# Substitutions in a nanobody against a DUF3221 domain-containing protein

The target was a bacterial DUF3221 domain-containing protein: MIPVFALCLLAACSARKEATRPLTPGVEVVQCTLASNREFVGVLFRTTGPERYDPERMEAYLIDEATGEKYPVVRLQRIGRIAEFTTPGEKGVHHVMFRNREGKLKVGSYVTVVIGPGRQERVLIGE

The starting nanobody, numbered sequentially along its chain: EVQLVESGGGLVQAGGSLRLSCVASGIIFSDSFMAWYRQPPGNERDWVATILGSKGYYADSVKGRFTVSRDNAKNTLYLQMNSLEPEDTATYYCWDVGRDIWGQGTLVTVSS

The predicted pose of the binder on its target:
Amino acid sequence: MIPVFALCLLAACSARKEATRPLTPGVEVVQCTLASNREFVGVLFRTTGPERYDPERMEAYLIDEATGEKYPVVRLQRIGRIAEFTTPGEKGVHHVMFRNREGKLKVGSYVTVVIGPGRQERVLIGE
Amino acid sequence: EVQLVESGGGLVQAGGSLRLSCVASGIIFSDSFMAWYRQPPGNERDWVATILGSKGYYADSVKGRFTVSRDNAKNTLYLQMNSLEPEDTATYYCWDVGRDIWGQGTLVTVSS
């Protein structure tokens, strides 16, 4: 498997826009922890992108990095949104919950957080 | 049925303090994901503070002045508000994020 590694080291590693400038909006997870007696995983996050998020239609889920299993978002039924994107002020903090089906995710699990076009890998579920 | 009831609002002079309470009934008040929001008159609802696990997180406008805390034995979420400013005038709401339940709000008026 030479092509990918060699290409990264030789031709484009310096200032590669793929490594230094994401093509899609990202998320910055502030906290990821079990909530409501381990029934949910709560995530507090900021977005690094503008208003490209569509909270009423976008997908969100966790991926358990040990198993590949996906854990769906809990939608906020009263406002029809995945997260509170109308939170104002400074870059707003957003709140989202994911159903922890059968309690399989534990403190110490690593997950990939996917929220619309944003993605963050290697997120530790903490206390 | 599950309800959240805020209290502790009122009229206070600038520089003063208030402690808001949000009492939960009809649920087991564990280490839930909870937040405080406020709605200034004629404006949209703004994030104030969140408690997740045992840690509090705060909007920049209230850091150092407000403290969120929880007493699980009393099923109560608190917001301690110090060094109040007229810009803190709003109706304050508690929110149980996981259950998507809001309280009815408590009005805080800060006079100059």
């Amino acid at each position: 498997m030479i092509p990918v590694f060699a290409l990264c080291l030789l031709a484009a590693c310096s200032a590669r826009k793929e490594a230094t400038r994401p093509l899609t909006p990202g998320v910055e997870v502030v906290q990821c922890t079990l909530a409501s007696n381990r029934e949910f995983v709560g995530v507090l996050f900021r977005t690094t992108g503008p208003e490209r998020y569509d909270p009423e239609r976008m997908e969100a889920y966790l991926i358990d990095e040990a198993t590949g299993e996906k854990y769906p978002v809990v939608r906020l039924q009263r406002i029809g949104r995945i997260a509170e994107f109308t939170t104002p002020g400074e870059k707003g903090v957003h709140h989202v919950m994911f159903r922890n089906r059968e309690g399989k995710l534990k403190v110490g699990s690593y997950v990939t957080v996917v929220i619309g076009p944003g993605r963050q890998e290697r997120v530790l579920i903490g206390e | 049925e599950v309800q959240l009831v805020e209290s502790g609002g009122g009229l206070v002079q600038a520089g003063g303090s208030l402690r808001l309470s949000c009492v939960a009934s009809g649920i087991i008040f564990s280490d839930s994901f909870m937040a405080w929001y406020r709605q200034p008159p004629g404006n949209e609802r703004d994030w104030v503070a969140t408690i997740l696990g045992s840690k509090g997180y705060y909007a920049d406008s209230v850091k150092g002045r407000f403290t969120v805390s929880r007493d699980n034995a009393k099923n109560t979420l608190y917001l301690q508000m110090n060094s109040l400013e007229p810009e803190d005038t709003a109706t304050y709401y508690c929110w149980d994020v996981g259950r998507d339940i809001w309280g009815q709000g408590t009005l805080v008026t800060v006079s100059s």

All structures and binding effects here were computed, so experiments might tell a different story.

## Step 1: Ser30Gly + Ser32Ile + Asp100Glu

Ser30Gly + Ser32Ile + Asp100Glu was a predicted loss for binding. In CDR1, Ser30 had no lasting contact and Ser32 only grazed target Ser36. Asp100, in CDR3, lay against target Leu76 and made a backbone hydrogen bond to target Arg78. Glutamate keeps the charge but carries it farther out, which may have suited that spot less well. The variant could not be placed reliably, however, and any of the three substitutions could have been responsible.

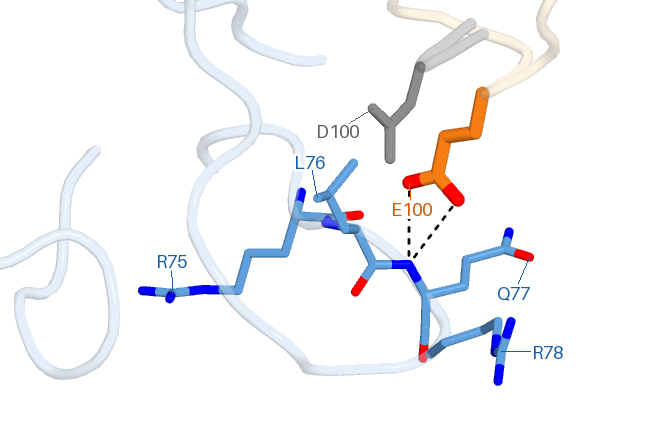
Asp100Glu beside target Leu76 and Arg78, with the old side chain gray, the new one orange and target residues blue. The close-ups each come from a single predicted structure, whose polar contacts are dashed; the text follows the consensus of the predictions, so the two can differ.

## Step 2: Phe33Gln

Consider Phe33Gln: it hurt predicted binding relative to the starting design. The CDR1 phenylalanine had rested on target Gly42, Val43, His95 and Met97, all in strands. The glutamine variant had no dependable pose, but I inferred that a flexible amide was a poor replacement for a flat, nonpolar ring on that surface.

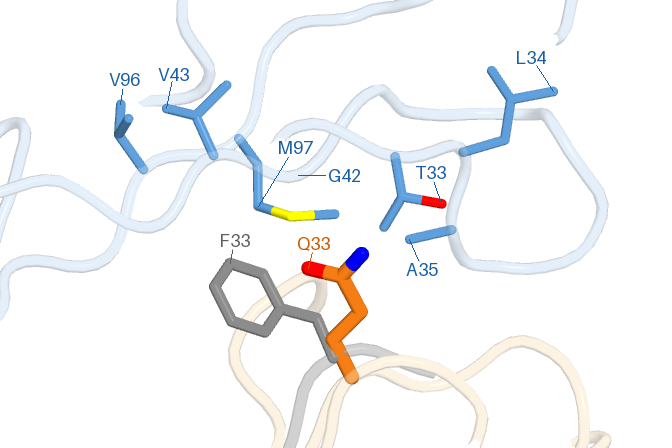
Phe33Gln, laid onto the earlier pose, near target Gly42, Val43 and Met97.

## Step 3: Ser30Pro + Tyr57Arg + Val97Ala

Next to the running best, the Ser30Pro + Tyr57Arg + Val97Ala variant was predicted to bind worse. Tyr57 in CDR2 had covered target Val30, Gln31 and Leu44 and hydrogen-bonded to that glutamine, while Val97 in CDR3 touched target His95. Arginine added charge by a partly nonpolar patch, alanine offered less packing surface, and proline restricted the CDR1 backbone. With the pose uncertain, I could not separate these possible costs.

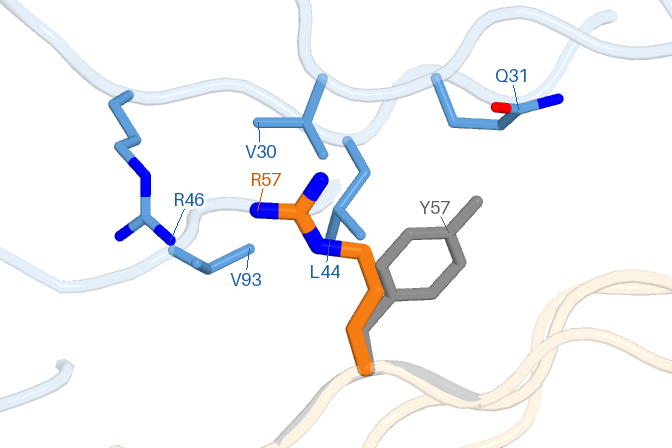
Tyr57Arg, superimposed on the earlier pose, with target Val30, Gln31 and Leu44.

## Step 4: Thr50Gln + Ile101Tyr

With Thr50Gln + Ile101Tyr, the binder was expected to hold the target less avidly. Thr50 in CDR2 had fitted against target Leu44 and His95, hydrogen-bonding to the histidine, whereas Ile101 in CDR3 had no steady partner. The longer glutamine may have overshot that bond, though no reliable complex emerged to show it. The starting design remained the running best.

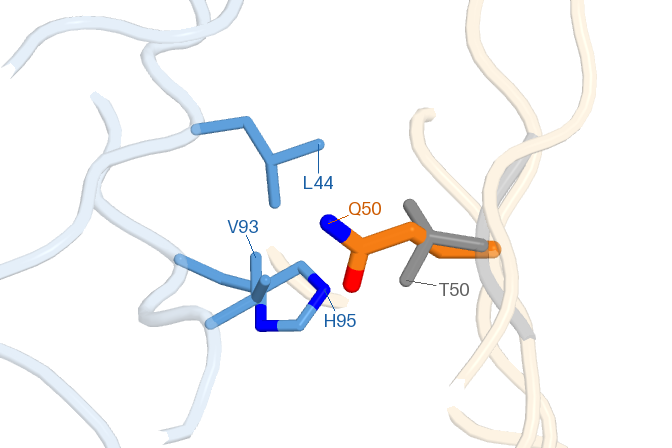
Thr50Gln, laid onto the earlier pose, among target Leu44, Val93 and His95.

## Step 5: Ile101Leu

Ile101Leu was a computed gain for binding and became the running best. The substitution only moved a branch along a nonpolar CDR3 side chain. Neither residue touched the target consistently, so their contacts did not explain the gain.

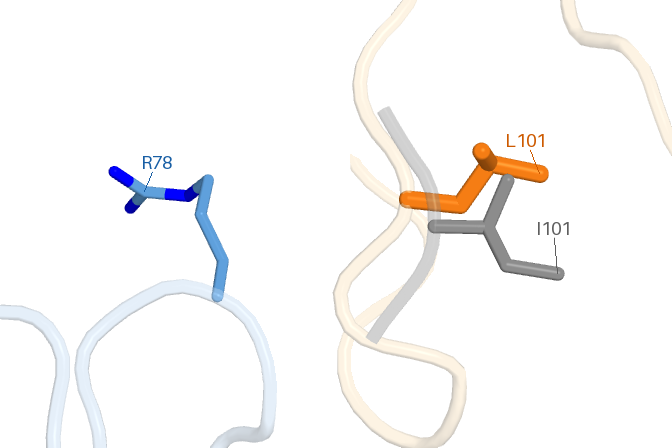
Ile101Leu, shown with target Arg78.

## Step 6: Leu52Asn + Asp100Val

Take Leu52Asn + Asp100Val: it badly hurt modelled binding. In the running best, Leu52 of CDR2 spanned target Gln31, Thr33, Gly42 and Leu44. Binder Asp100 met target Leu76 and Arg78, forming a salt bridge with the arginine and a hydrogen bond to its backbone. The variant found no convincing pose. It had made a packing residue polar and removed the salt bridge's negative charge, and either could have been costly.

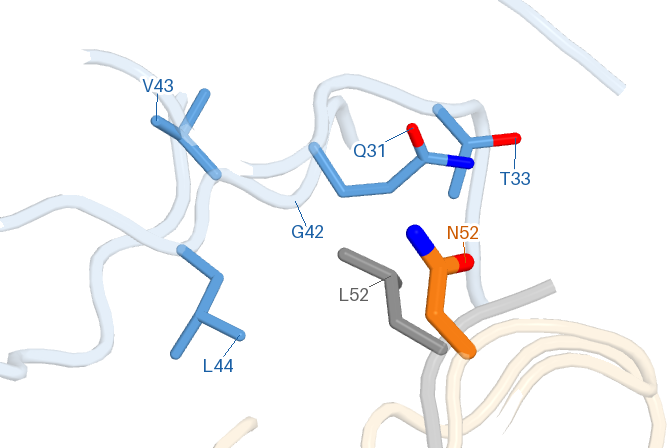
Leu52Asn, overlaid on the earlier pose, with target Gln31, Thr33, Gly42 and Leu44.

## Step 7: Lys55Arg

Compared with the running best, the Lys55Arg variant bound worse in the prediction. This CDR2 lysine had only brushed target Gln31. Arginine kept the charge in a broader, flatter group, yet the variant's placement was uncertain. So faint a contact offered little explanation.

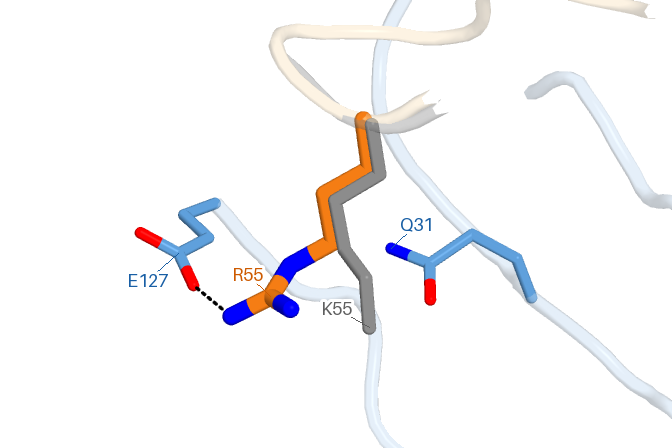
Lys55Arg near target Gln31 and Glu127.

## Step 8: Gly98Ala + Arg99Ser

With Gly98Ala + Arg99Ser, the nanobody was predicted to bind more avidly, and both CDR3 substitutions joined Leu101 in the running best. Gly98 had scarcely reached target Met97, whereas Ala98 packed against it. A methyl group suits methionine's nonpolar side chain and also limits loop flexibility, which made alanine a plausible contributor. Binder position 99 had no stable contact before or after, but an indirect effect there could not be excluded.

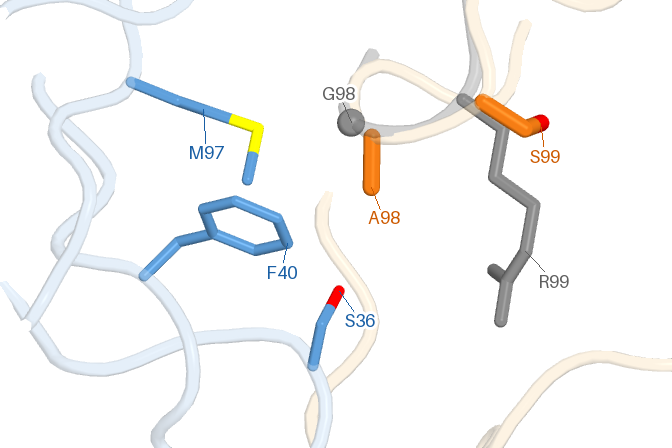
Gly98Ala + Arg99Ser with target Ser36, Phe40 and Met97.

## Step 9: Phe33Tyr

Phe33Tyr was a large loss for predicted binding. The binder's ring had been sitting on target Gly42, Leu44, His95 and Met97, and one added hydroxyl left no trustworthy pose. Taken with the glutamine result, this suggested a snug site that tolerated polar groups poorly, since burying a hydroxyl takes both room and a hydrogen-bonding partner.

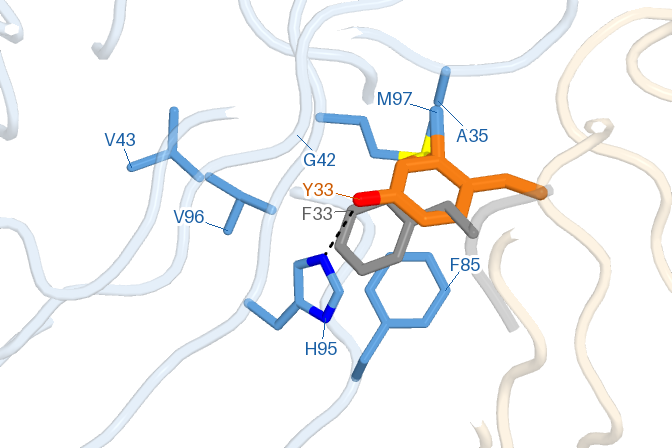
Phe33Tyr among target Gly42, Val43, His95 and Met97.

## Step 10: Leu101Ile

Now for Leu101Ile: it helped binding in the model and was kept alongside Ala98 and Ser99. Binder position 101 still made no steady contact, although Ala35 in CDR1 now packed against target His95. The opposite substitution had been favored in step 5, before the neighboring CDR3 changes. The preference may therefore have depended on context, and I drew no general rule from it.

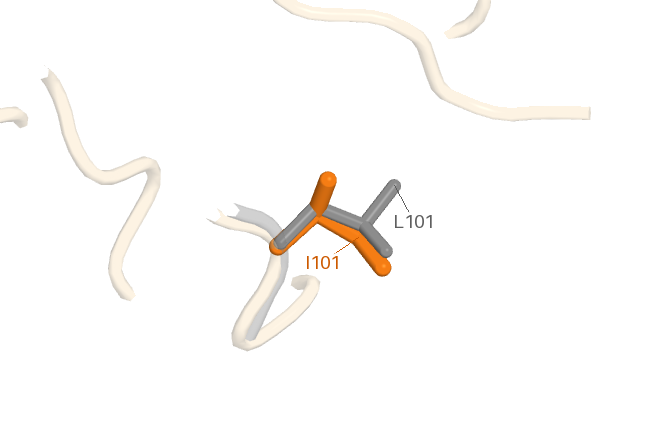
Leu101Ile, with no target residue close enough to be drawn.

## Step 11: Asp31Glu + Leu52Val

Beside the running best, the Asp31Glu + Leu52Val variant was computed to bind far worse. Asp31 in CDR1 had shared a backbone-to-backbone hydrogen bond with target Ser36, and binder Leu52 lay across target Gln31, Thr33 and Gly42. Both substitutions preserved chemical class but changed reach. Valine may have fallen short of the strands, or glutamate may have disturbed the loop; the pose was too uncertain to say.

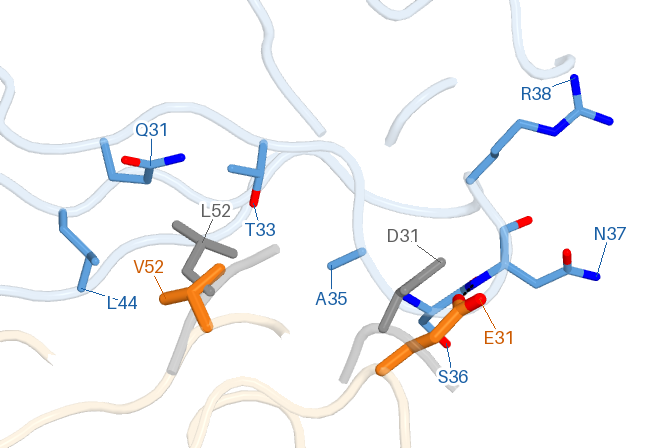
Asp31Glu + Leu52Val with target Gln31, Thr33, Ser36 and Asn37.

## Step 12: Phe33Leu + Thr50Val

With Phe33Leu + Thr50Val, the binder was expected to grip much less avidly. Leucine lacked the flat face that binder Phe33 had presented to target Gly42, Val43, His95 and Met97. Valine resembled binder Thr50 in shape, but had no hydroxyl to offer target His95. No reliable pose resulted, and I suspected that nonpolar bulk alone was insufficient around this histidine.

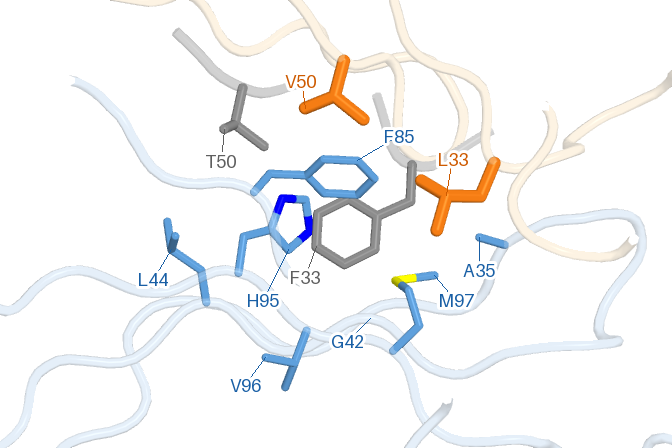
Phe33Leu + Thr50Val near target Gly42, Leu44, His95 and Met97.

## Step 13: Phe33Tyr + Ala35Arg

Phe33Tyr + Ala35Arg was a heavy predicted loss for binding. Both original CDR1 residues had touched target His95, and the variant could not be confidently positioned. A long, charged arginine might have crowded the space that alanine occupied. Tyrosine had already been very damaging alone, though, so this step said little about arginine itself.

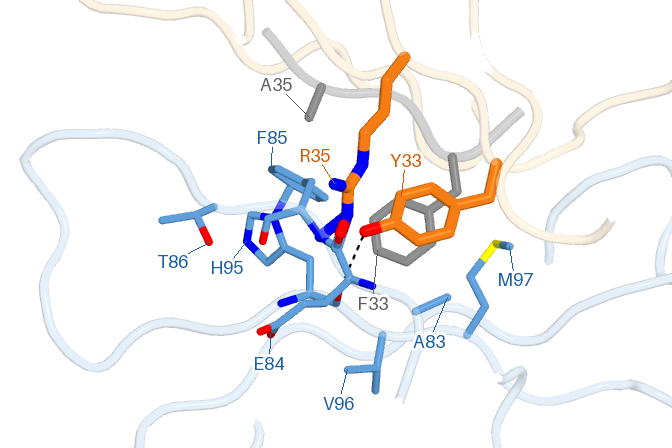
Phe33Tyr + Ala35Arg with target Glu84, Phe85, His95 and Met97.

## Step 14: Gly53Glu + Tyr57Trp + Ala98Val

Turning to Gly53Glu + Tyr57Trp + Ala98Val, it sharply weakened computed binding. In CDR2, Gly53 had skimmed target Thr33 and Glu127, while Tyr57 lay on target Val30, Gln31 and Leu44. Ala98 in CDR3 nestled against target Phe40 and Met97. All three substitutions added bulk, and the new glutamate could have repelled target Glu127. Without a credible pose, crowding and repulsion remained guesses.

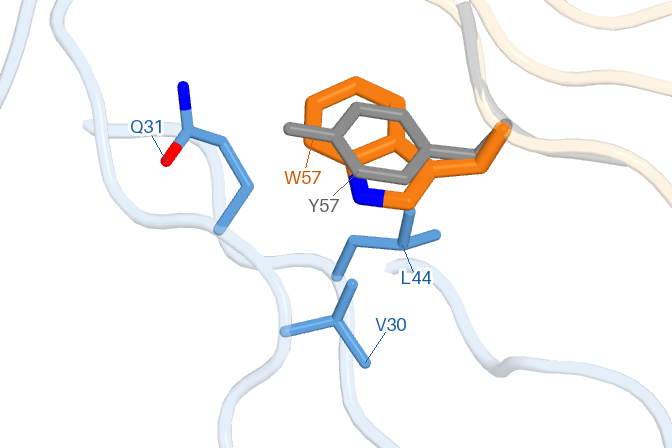
Tyr57Trp, laid onto the earlier pose, beside target Val30, Gln31 and Leu44.

## Step 15: Phe29Leu + Ser32Ala + Tyr57Asn

Against the running best, the Phe29Leu + Ser32Ala + Tyr57Asn variant was predicted to bind better, and all three substitutions were carried forward. In CDR1, position 29 still had no regular partner and position 32 still grazed target Ser36. Binder Asn57 gave up tyrosine's packing on target Val30 and Gln31, but kept target Leu44 and hydrogen-bonded to the glutamine, a natural pairing of amides.

Target Gln31 also gained a backbone hydrogen bond from binder Leu52 and packing from binder Lys55. Meanwhile, binder Ile28 and Trp95 lost their contacts with target Ser36 and Glu84, respectively. The smaller asparagine may have let CDR2 settle closer, but it was never tested alone.

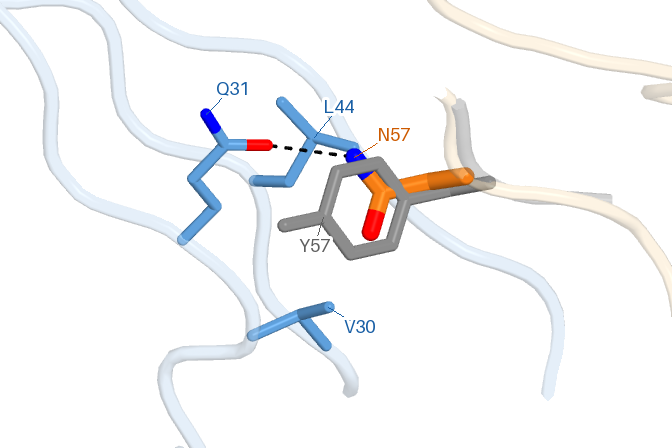
Tyr57Asn with target Val30, Gln31 and Leu44.

## Step 16: Asp31Ser

With Asp31Ser, the nanobody was expected to bind about as before, and the running best kept its aspartate. Serine preserved this CDR1 position's packing and backbone-to-backbone hydrogen bond with target Ser36, as well as its hydrogen bond to the backbone of target Asn37. Elsewhere, binder Ala35 lost touch with target His95. The negative charge appeared dispensable, perhaps because either short polar residue could make these bonds.

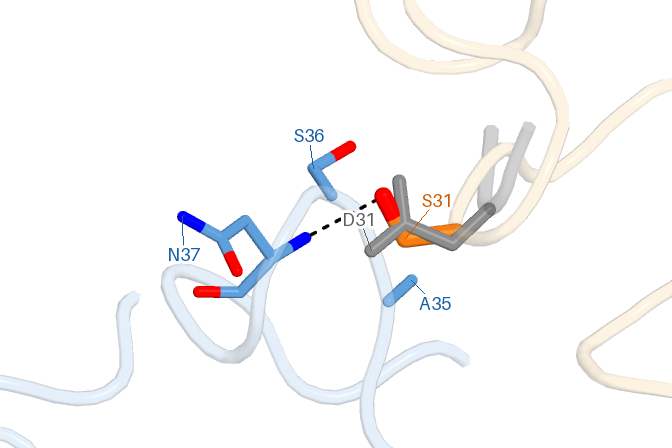
Asp31Ser beside target Ala35, Ser36 and Asn37.

## The resulting design

The overall best came from step 15 and carried Phe29Leu + Ser32Ala + Tyr57Asn + Gly98Ala + Arg99Ser. It was predicted to bind far better than the starting nanobody, with a confidently modelled interface.

Its sequence was: EVQLVESGGGLVQAGGSLRLSCVASGIILSDAFMAWYRQPPGNERDWVATILGSKGNYADSVKGRFTVSRDNAKNTLYLQMNSLEPEDTATYYCWDVASDIWGQGTLVTVSS

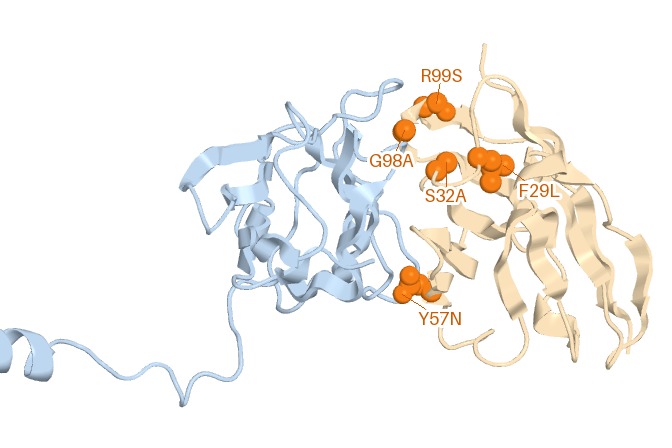
The whole final complex, with the target pale blue, the binder pale orange and side chains that differ from the start as orange spheres.

## What this target wants from a binder

The predictions favored a close fit over the target strands bearing Gly42, Leu44, His95 and Met97. The clearest preference was for phenylalanine at binder position 33. Around target His95, the binder supplied hydrogen bonds from Thr50 and framework Tyr37, with packing from Ala35, Trp95 and Val97. Its framework Trp47 covered target Val93, and its small Ala98 met target Met97.

Near target Gln31, the favored CDR2 combined a nonpolar Leu52, Lys55 and a compact amide at 57. The target's loops were met by polar binder residues: aspartate or serine at 31 for target Ser36 and Asn37, and Asp100 for the salt bridge to target Arg78.

The predictions argued directly against glutamine or tyrosine at binder position 33 and arginine at 55. Replacing the binder's Thr50, Leu52 or Asp100, or enlarging its residues at 35, 53, 57 or 98 beyond those of the final design, was disfavored only in combinations, so those cautions were less certain.